# Substitutions in a minibinder against a ParB-like nuclease domain-containing protein

The target is a ParB-like nuclease domain-containing protein from Rhodobacterales, or possibly one domain of it.

Target sequence: MLEKHTVAISAIRVPLKRKKTLCEDKVHKLAESILEDGQTTPIQLRPDGDGYVLIEGLHRLEALRVLGEESVLAYFVRARLH

Starting binder sequence: GIAREIRRAIRYLIRPALRLRRELAEVAENDGESEEGQEAMFRIRVLLRVVQDLIRKLREQLARMQ

In silico complex, binder last:
């Protein structure tokens, strides 16, 4: 099992291509789920310099931002091959 | 009950927060370097902070009721 880390959301970079795939209805649904049950699925990040790059969990990250969270639970993973 | 009303209030605020985040991104992309764009982004950030702070406070109140 991967270790969970608490990471400042401000330290996470989201590639522009990933941002264009954002679906607001999905973010809304996830925000409501987090409101009821808390964050239960960590996002996936890759360490990169002083910060992190988002690998997986775009909509969950955005939902946490909408709810005013400053940190997120994450797994650190290796970058995927193109 | 009171908890149900607080949850309803939070849910009512989610779409406005999403809209403000989208508008901020659009101004930053389209007009981010102009004085007018910078002023618009500042105003959007202020409103977004207010909405997010309210959501956070309501969530804290909700947690204390259990």
């Amino acid at each position: 099992m991967l270790e969970k880390h608490t990471v400042a959301i401000s330290a996470i970079r989201v590639p522009l291509k990933r941002k264009k795939t954002l679906c607001e209805d999905k973010v809304h649904k996830l925000a409501e789920s987090i409101l009821e049950d808390g964050q239960t699925t960590p996002i996936q990040l890759r360490p990169d310099g002083d910060g992190y790059v988002l690998i997986e969990g775009l909509h969950r990250l955005e939902a946490l931002r909408v709810l005013g969270e400053e940190s997120v639970l994450a797994y650190f993973v290796r970058a995927r091959l193109h | 009950g009171i908890a149900r009303e607080i949850r309803r209030a939070i849910r009512y605020l989610i779409r406005p927060a999403l809209r403000l985040r989208r508008e901020l991104a659009e101004v930053a992309e389209n007009d981010g370097e102009s004085e007018e764009g910078q002023e618009a982004m500042f105003r959007i950030r202020v409103l977004l902070r207010v909405v997010q702070d309210l959501i956070r406070k309501l969530r804290e109140q909700l947690a204390r009721m259990q």

Every structure and binding effect described here is computed, not measured.

## Round 1

The binder's Arg21, on helix 1, forms a salt bridge with target Glu62 but also lies against the like-charged target Arg65. Introducing Arg21→Gln is predicted to keep affinity about the same, and the starting binder remains the best design so far. Gln21 only grazes target Glu62, Arg65 and Val66. Losing an attraction and a repulsion together may roughly cancel out.

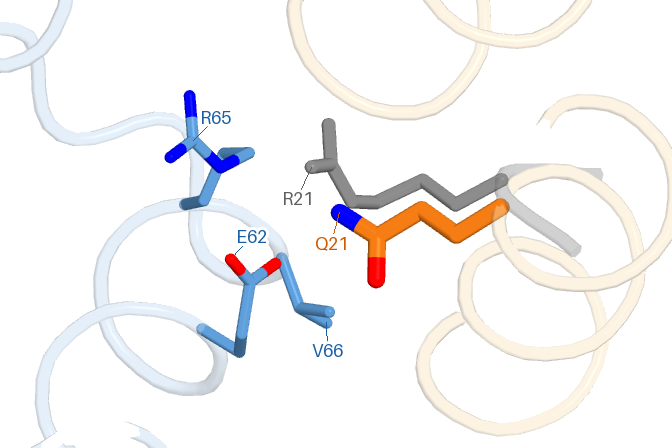
Arg21→Gln, with the old side chain in gray, the new one in orange and target Glu62, Arg65 and Val66 in blue. Only one of the repeated predictions is pictured each time, with dashes for its possible hydrogen bonds; the text follows the consensus of the predictions, so the two can differ.

## Round 2

On helix 2, binder Arg59 rests on target Leu67 and pairs with target Glu69. Following Arg59→Glu, the target is expected to be bound far worse than by the best design so far. No reliable bound structure emerges, and the substitution is dropped. A negative charge beside target Glu69 probably turns attraction into repulsion.

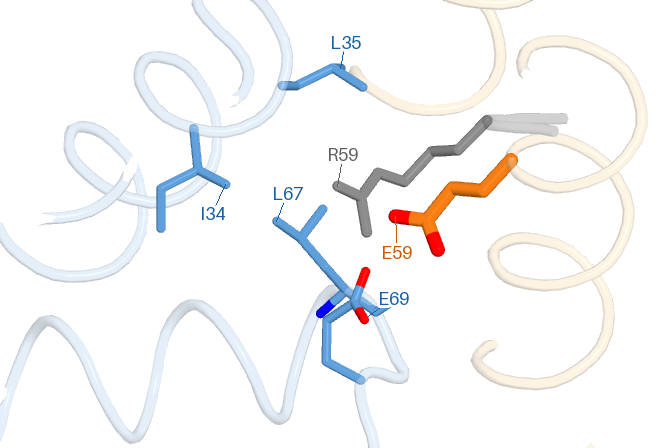
Arg59→Glu near target Ile34, Leu35, Leu67 and Glu69.

## Round 3

Arg59→Asn puts a short, neutral side chain where the binder meets target Leu67 and Glu69. It gives a compromised predicted affinity, so Arg59 stays. Asn59 merely brushes target Leu35 and Glu69, and seems to replace neither the arginine's packing nor its salt bridge.

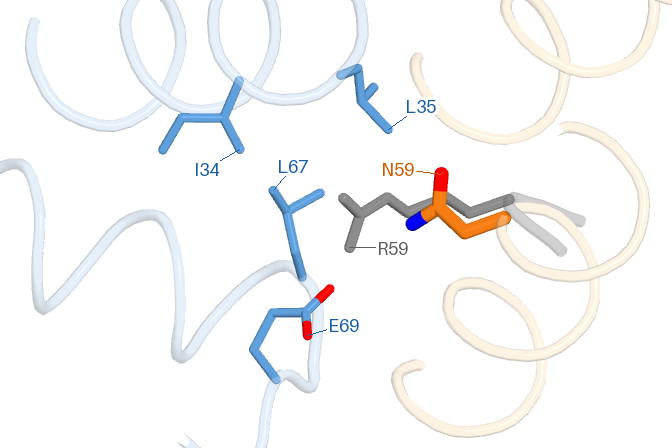
Arg59→Asn with target Ile34, Leu35, Leu67 and Glu69.

## Round 4

This round combines Arg11→His and Arg21→Lys on binder helix 1. Arg11 lies against target Glu32 and bridges to target Glu36, while Arg21 meets target Glu62 and Arg65. Benchmarked against the best design so far, the variant ranks lower for predicted binding and is set aside. His11 hydrogen-bonds to target Glu32, and Lys21 still pairs with target Glu62. The missing bridge to target Glu36 is a plausible cost, though neither substitution is isolated.

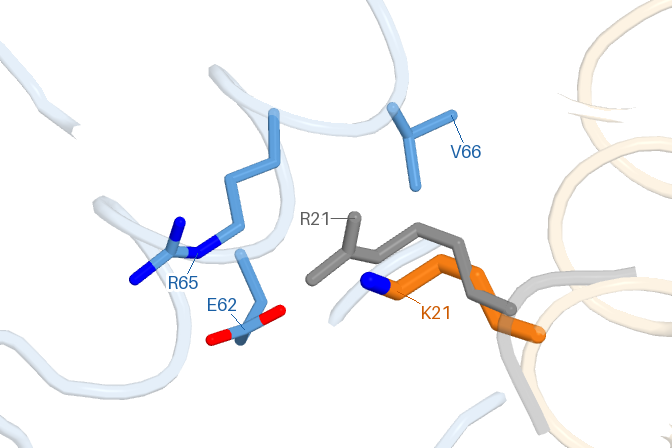
Arg21→Lys beside target Glu62, Arg65 and Val66.

## Round 5

Ile14→Leu changes a binder helix 1 residue sitting on target His28 and Ala31, and Arg21→Lys again changes the partner of target Glu62. If tested, the pair is expected to come out level with the best design so far, which stands. Leu14 keeps the same neighbours. Lys21 reaches target Val66 and retains both the salt bridge and the nearby like charge, so the chemistry appears largely preserved.

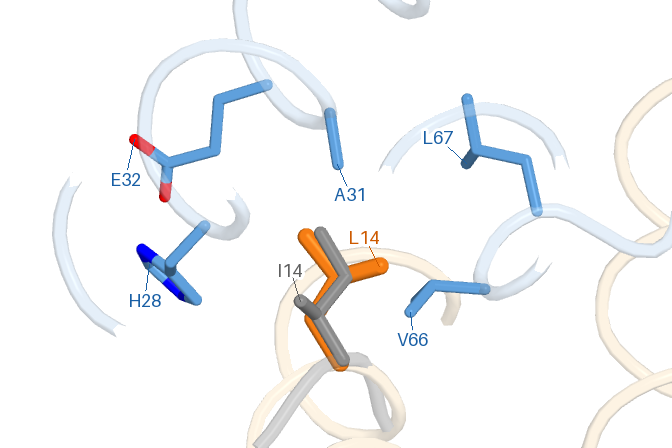
Ile14→Leu among target His28, Ala31, Glu32, Val66 and Leu67.

## Round 6

Binder Ile55, on helix 2, touches target Leu67. In this model, Ile55→Met appears to leave the binder better at binding the target, and it is carried forward. Met55 covers both Val66 and Leu67 of the target. Its longer, unbranched side chain probably fits this hydrophobic end of the target helix more closely.

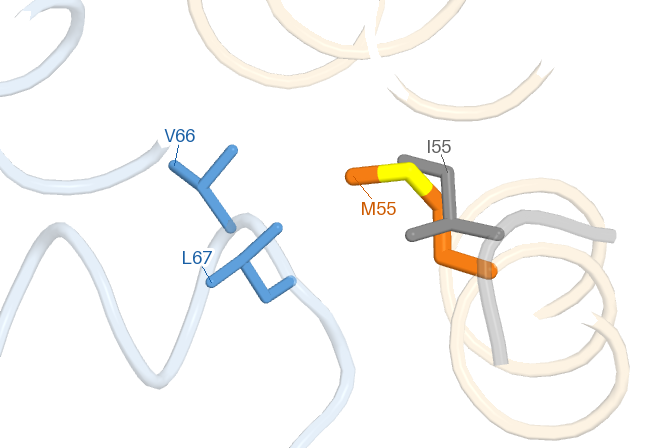
Ile55→Met next to target Val66 and Leu67.

## Round 7

Binder Arg15, on helix 1, pairs with target Asp25 and leans on target His28, while binder Arg59 engages target Leu67 and Glu69. Introducing Arg15→Gln and Arg59→Phe lowers the computed affinity, and neither is kept. Gln15 scarcely reaches target His28, and Phe59 settles on target Leu35 and Leu67. Both salt bridges disappear, as does one between binder Arg7 and target Glu36. The added hydrophobic contact apparently does not compensate.

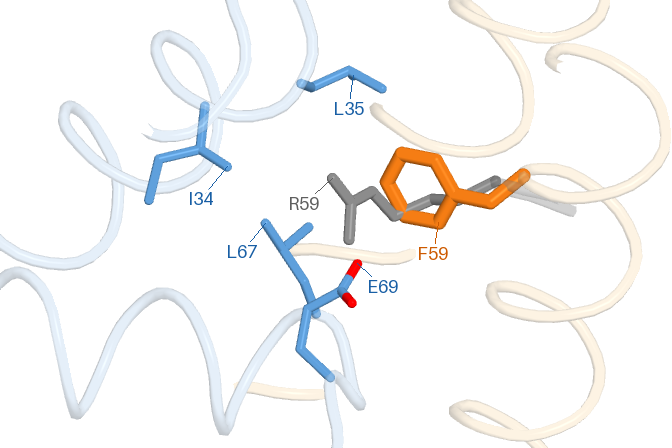
Arg59→Phe near target Ile34, Leu35, Leu67 and Glu69.

## Round 8

Binder Arg22, on helix 1, makes a salt bridge with target Glu24. Following Arg22→Phe, the target is predicted to be bound about as well as by the best design so far, so Arg22 remains. The ring lies against target Leu22 and Glu24, and binder Arg15 takes over the bridge to Glu24, which may offset the lost charge.

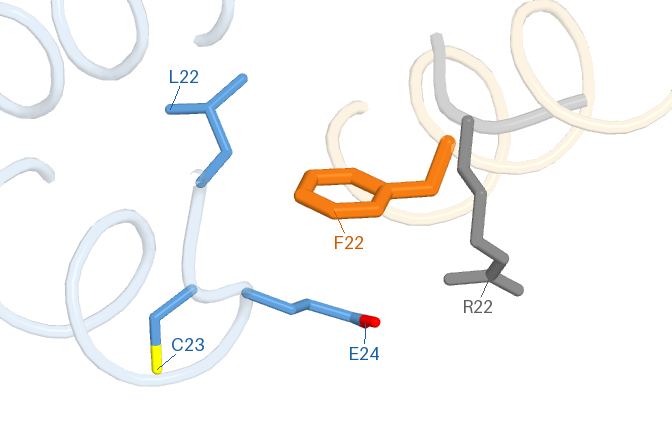
Arg22→Phe with target Leu22, Cys23 and Glu24.

## Round 9

Arg21→Met removes the binder's charge beside target Glu62 and Arg65. Introduced into the best design so far, it gives a severely compromised predicted affinity and is not adopted. The variant cannot be placed on the target with confidence. Charge loss alone is an unlikely explanation, since glutamine is tolerated here in round 1.

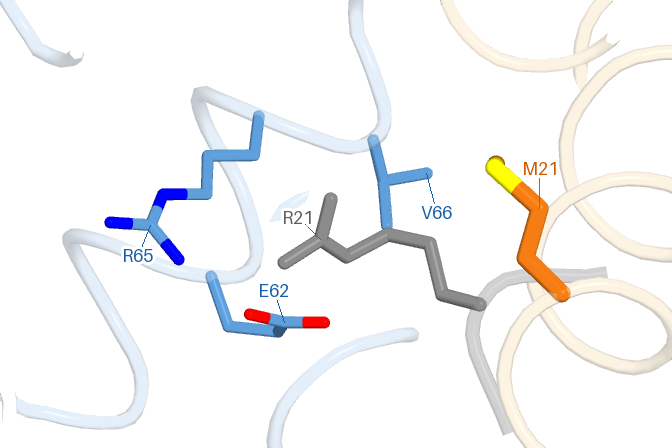
Arg21→Met laid onto the earlier design's pose, with target Glu62, Arg65 and Val66.

## Round 10

Ile14→Met and Leu54→Thr come together. Binder Ile14 contacts target His28 and Ala31, whereas Leu54, on binder helix 2, has no lasting target contact. Compared with the best design so far, the variant ranks higher for modelled binding, and both substitutions are kept. Met14 adds target Glu32 and Val66 to its neighbours, although binder Met55 loses Val66. Thr54 also makes no consistent contact. Methionine's reach across two target helices may help, but its share cannot be separated from that of Thr54.

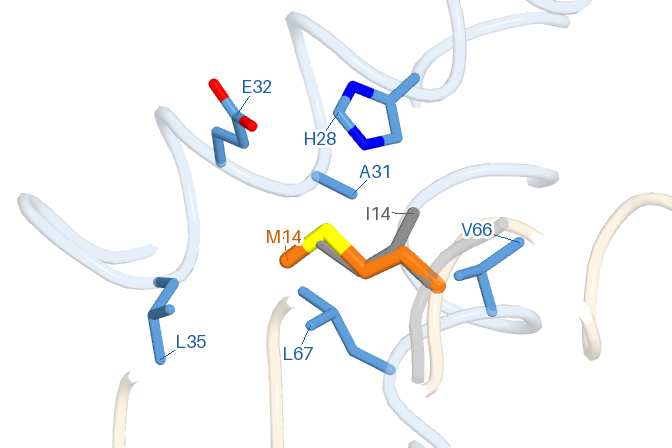
Ile14→Met among target His28, Ala31, Glu32, Leu35, Val66 and Leu67.

## Round 11

Arg21→Met is now paired with Leu47→Gln. Binder Arg21 still faces target Glu62 and Arg65, and Leu47, on binder helix 2, has no stable partner on the target. If tested, this variant is predicted to come out ahead of the best design so far, and it takes that place. Met21 lies along target Glu62, Arg65 and Val66 without charge repulsion, and binder Met55 regains Val66. These contacts do not explain the contrast with round 9. The effect of Met21 may depend on the binder's Met14, Gln47 or Thr54.

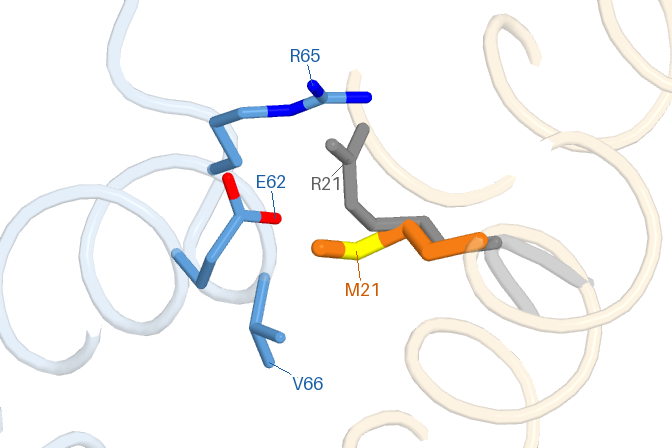
Arg21→Met beside target Glu62, Arg65 and Val66.

## Round 12

Binder Met21 touches target Glu62, Arg65 and Val66, and binder Arg22 pairs with target Glu24. In this model, Met21→Trp with Arg22→Asn appears to leave the binder far worse at binding, and both are discarded. No dependable complex is obtained. Tryptophan may be too bulky, and asparagine cannot form a salt bridge, but the cause is unresolved.

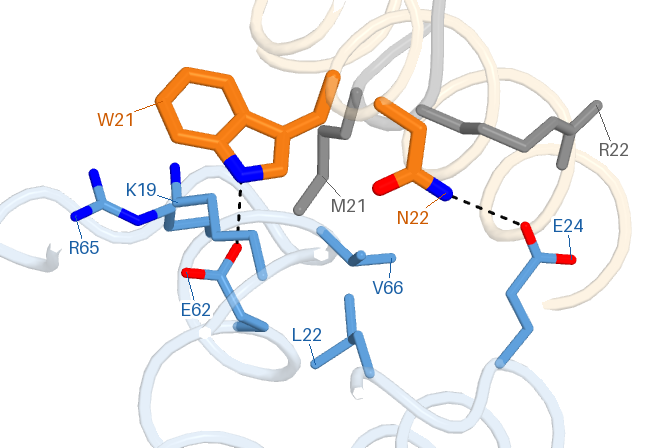
Met21→Trp and Arg22→Asn with target Lys19, Leu22, Glu24, Glu62, Arg65 and Val66.

## Round 13

Binder Arg11 now rests on target Leu35 and bridges to target Glu36, while binder Met14 spans target His28, Ala31, Glu32, Leu35 and Val66. Introducing Arg11→Phe and Met14→Ile sharply lowers predicted affinity, so neither is retained. Phe11 meets target Glu32 and Leu35, and Ile14 reaches only target His28 and Val66. The lost salt bridge and thinner packing may both contribute.

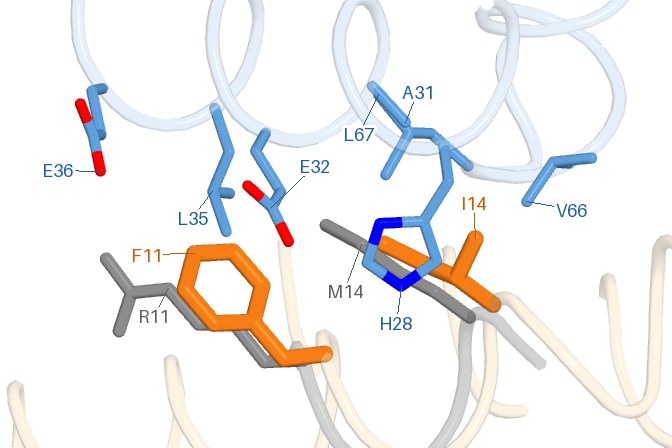
Met14→Ile and Arg11→Phe with target His28, Ala31, Glu32, Leu35, Glu36, Val66 and Leu67.

## Round 14

Binder Arg15 engages target Asp25 and His28. Binder Arg59 pairs with target Glu69, lies on target Leu67 and hydrogen-bonds to its backbone. Following Arg15→Pro and Arg59→Met, the target is expected to be bound about as well as by the best design so far, which is unchanged. Pro15 hardly meets target His28, while Met59 stays on target Leu67. Packing by a long, flexible chain may therefore matter more than charge at position 59. The contacts leave unexplained why proline, usually a helix breaker, is tolerated.

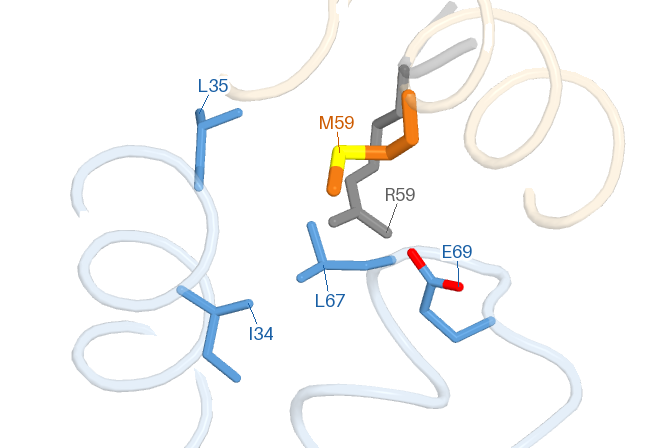
Arg59→Met near target Ile34, Leu35, Leu67 and Glu69.

## Round 15

Arg11→Leu and Ala17→Glu alter binder helix 1, where Arg11 meets target Leu35 and Glu36 and Ala17 sits against target Val66. Together they give a greatly reduced computed affinity and are dropped. The bound arrangement is too uncertain to read. Leucine cannot pair with target Glu36, and Glu17 would probably push a charge against a hydrophobic surface.

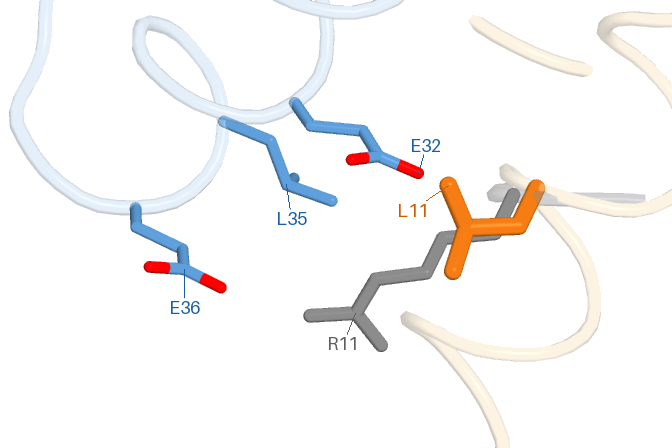
Arg11→Leu laid onto the earlier design's pose, with target Glu32, Leu35 and Glu36.

## Round 16

The substitutions are Arg15→Asn and Arg56→Trp. Binder Arg15 contacts target Asp25 and His28. Arg56, on binder helix 2, hydrogen-bonds to the backbone of target Gly68 and forms a salt bridge with target Glu70. Against the best design so far, the variant ranks lower for predicted binding and is not kept. Asn15 just skims target His28, and Trp56 lies on target Glu69. Since round 14 tolerates losing Arg15, the broken polar links to the target loop are the likelier cost.

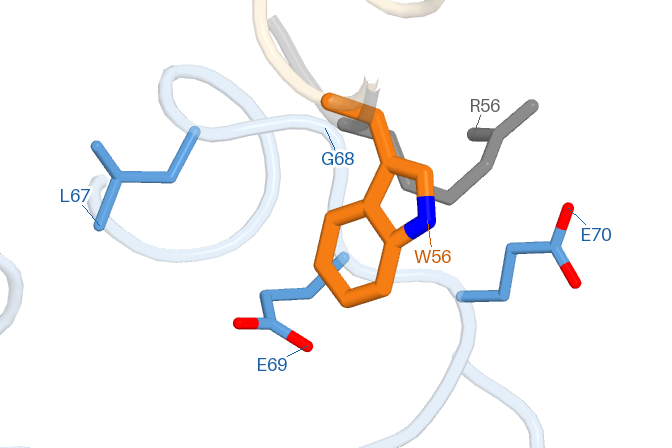
Arg56→Trp beside target Leu67, Gly68, Glu69 and Glu70.

## Round 17

Binder Ile10, on helix 1, touches target Leu35, and binder Arg56 holds target Gly68 and Glu70. If Ile10→Thr and Arg56→Lys are tested together, they are expected to fall behind the best design so far, so both are left out. Thr10 still meets target Leu35, but Lys56 makes only glancing contact with target Leu67, Gly68 and Glu70. Lysine may not reproduce arginine's hydrogen bonding, and threonine offers less hydrophobic surface. Either could be responsible.

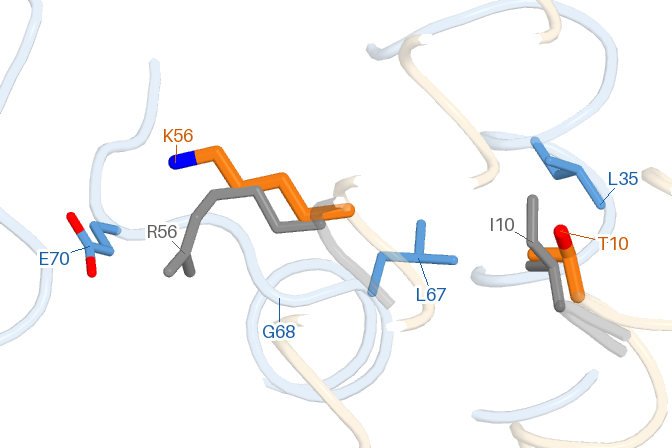
Arg56→Lys and Ile10→Thr with target Leu35, Leu67, Gly68 and Glu70.

## Round 18

Binder Arg15 bridges to target Asp25 and rests on target His28. In this model, Arg15→Lys appears to leave the binder no better or worse at binding, and arginine stays. Lys15 keeps the histidine contact without the salt bridge, suggesting that this bridge contributes little.

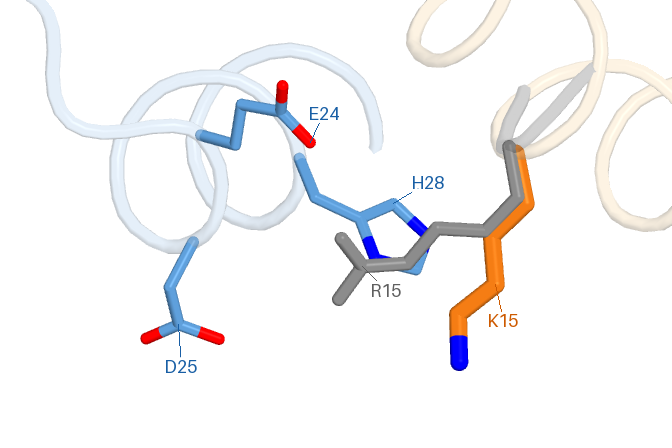
Arg15→Lys near target Glu24, Asp25 and His28.

## Round 19

Binder Arg22 pairs with target Glu24, and binder Arg56 engages target Gly68 and Glu70. Introducing Arg22→Tyr and Arg56→Asn greatly lowers predicted affinity, and the pair is rejected. Tyr22 still touches target Glu24 and Asn56 touches target Gly68, but both salt bridges vanish, along with the hydrogen bonds from binder positions 56 and 59 to the target backbone. Round 8 tolerates an aromatic residue at position 22, which points tentatively to position 56.

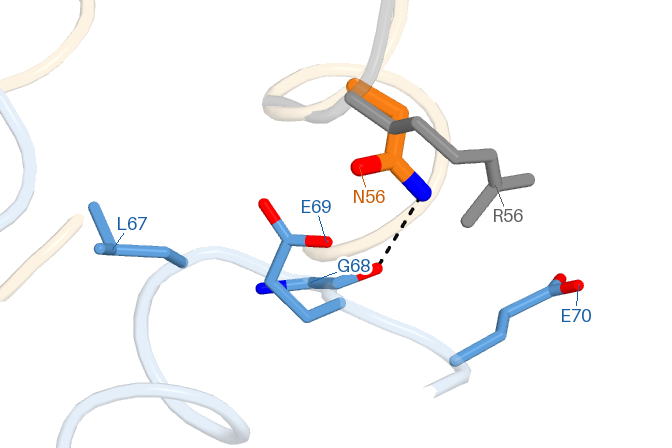
Arg56→Asn beside target Leu67, Gly68, Glu69 and Glu70.

## The final design

The best design overall comes from round 11 and carries Ile14→Met, Arg21→Met, Leu47→Gln, Leu54→Thr and Ile55→Met. It is predicted to bind far better than the starting binder, with a confidently modelled interface.

Final binder sequence: GIAREIRRAIRYLMRPALRLMRELAEVAENDGESEEGQEAMFRIRVQLRVVQDTMRKLREQLARMQ

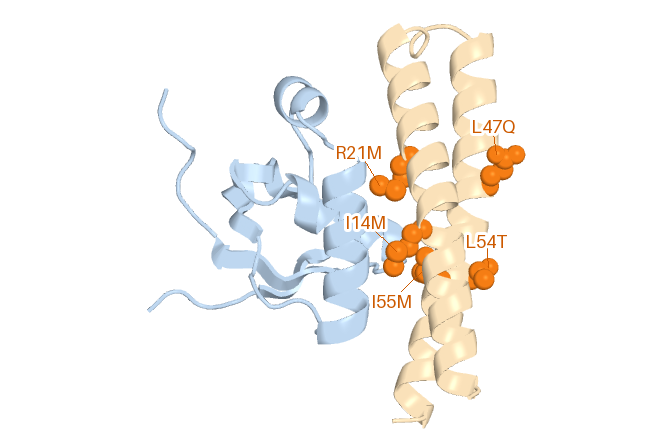
The final complex, with the target in pale blue, the binder in pale orange and side chains that differ from the start as orange spheres.

## What this target wants from a binder

The predictions favor a hydrophobic centre covering target His28, Ala31, Leu35, Val66 and Leu67. The binder supplies it through Ile10, Met14, Ala17, Leu18, Met21 and Met55. Flexible methionine seems to suit this surface, although only Met55 shows a benefit on its own. Met14 arrives with Thr54, and Met21 is favored only with those two and Gln47 present.

Around this centre, the predictions favor binder arginines facing the target's acidic rim, particularly Arg11 toward target Glu36 and Arg56 toward target Gly68 and Glu70. Every variant replacing either fares worse, though each also carries a second substitution. Binder position 59 appears to need a long, flexible side chain on target Leu67, such as arginine or methionine. Binder Gln52 hydrogen-bonds to the backbone of target Arg65 but is never varied. Binder positions 15 and 22 are more permissive, accepting lysine and phenylalanine respectively.

The predictions disfavor an acidic or short polar residue at binder position 59. On the weaker evidence of paired substitutions, they also argue against a charge at position 17, a bulky ring at position 21 and a polar residue at position 10.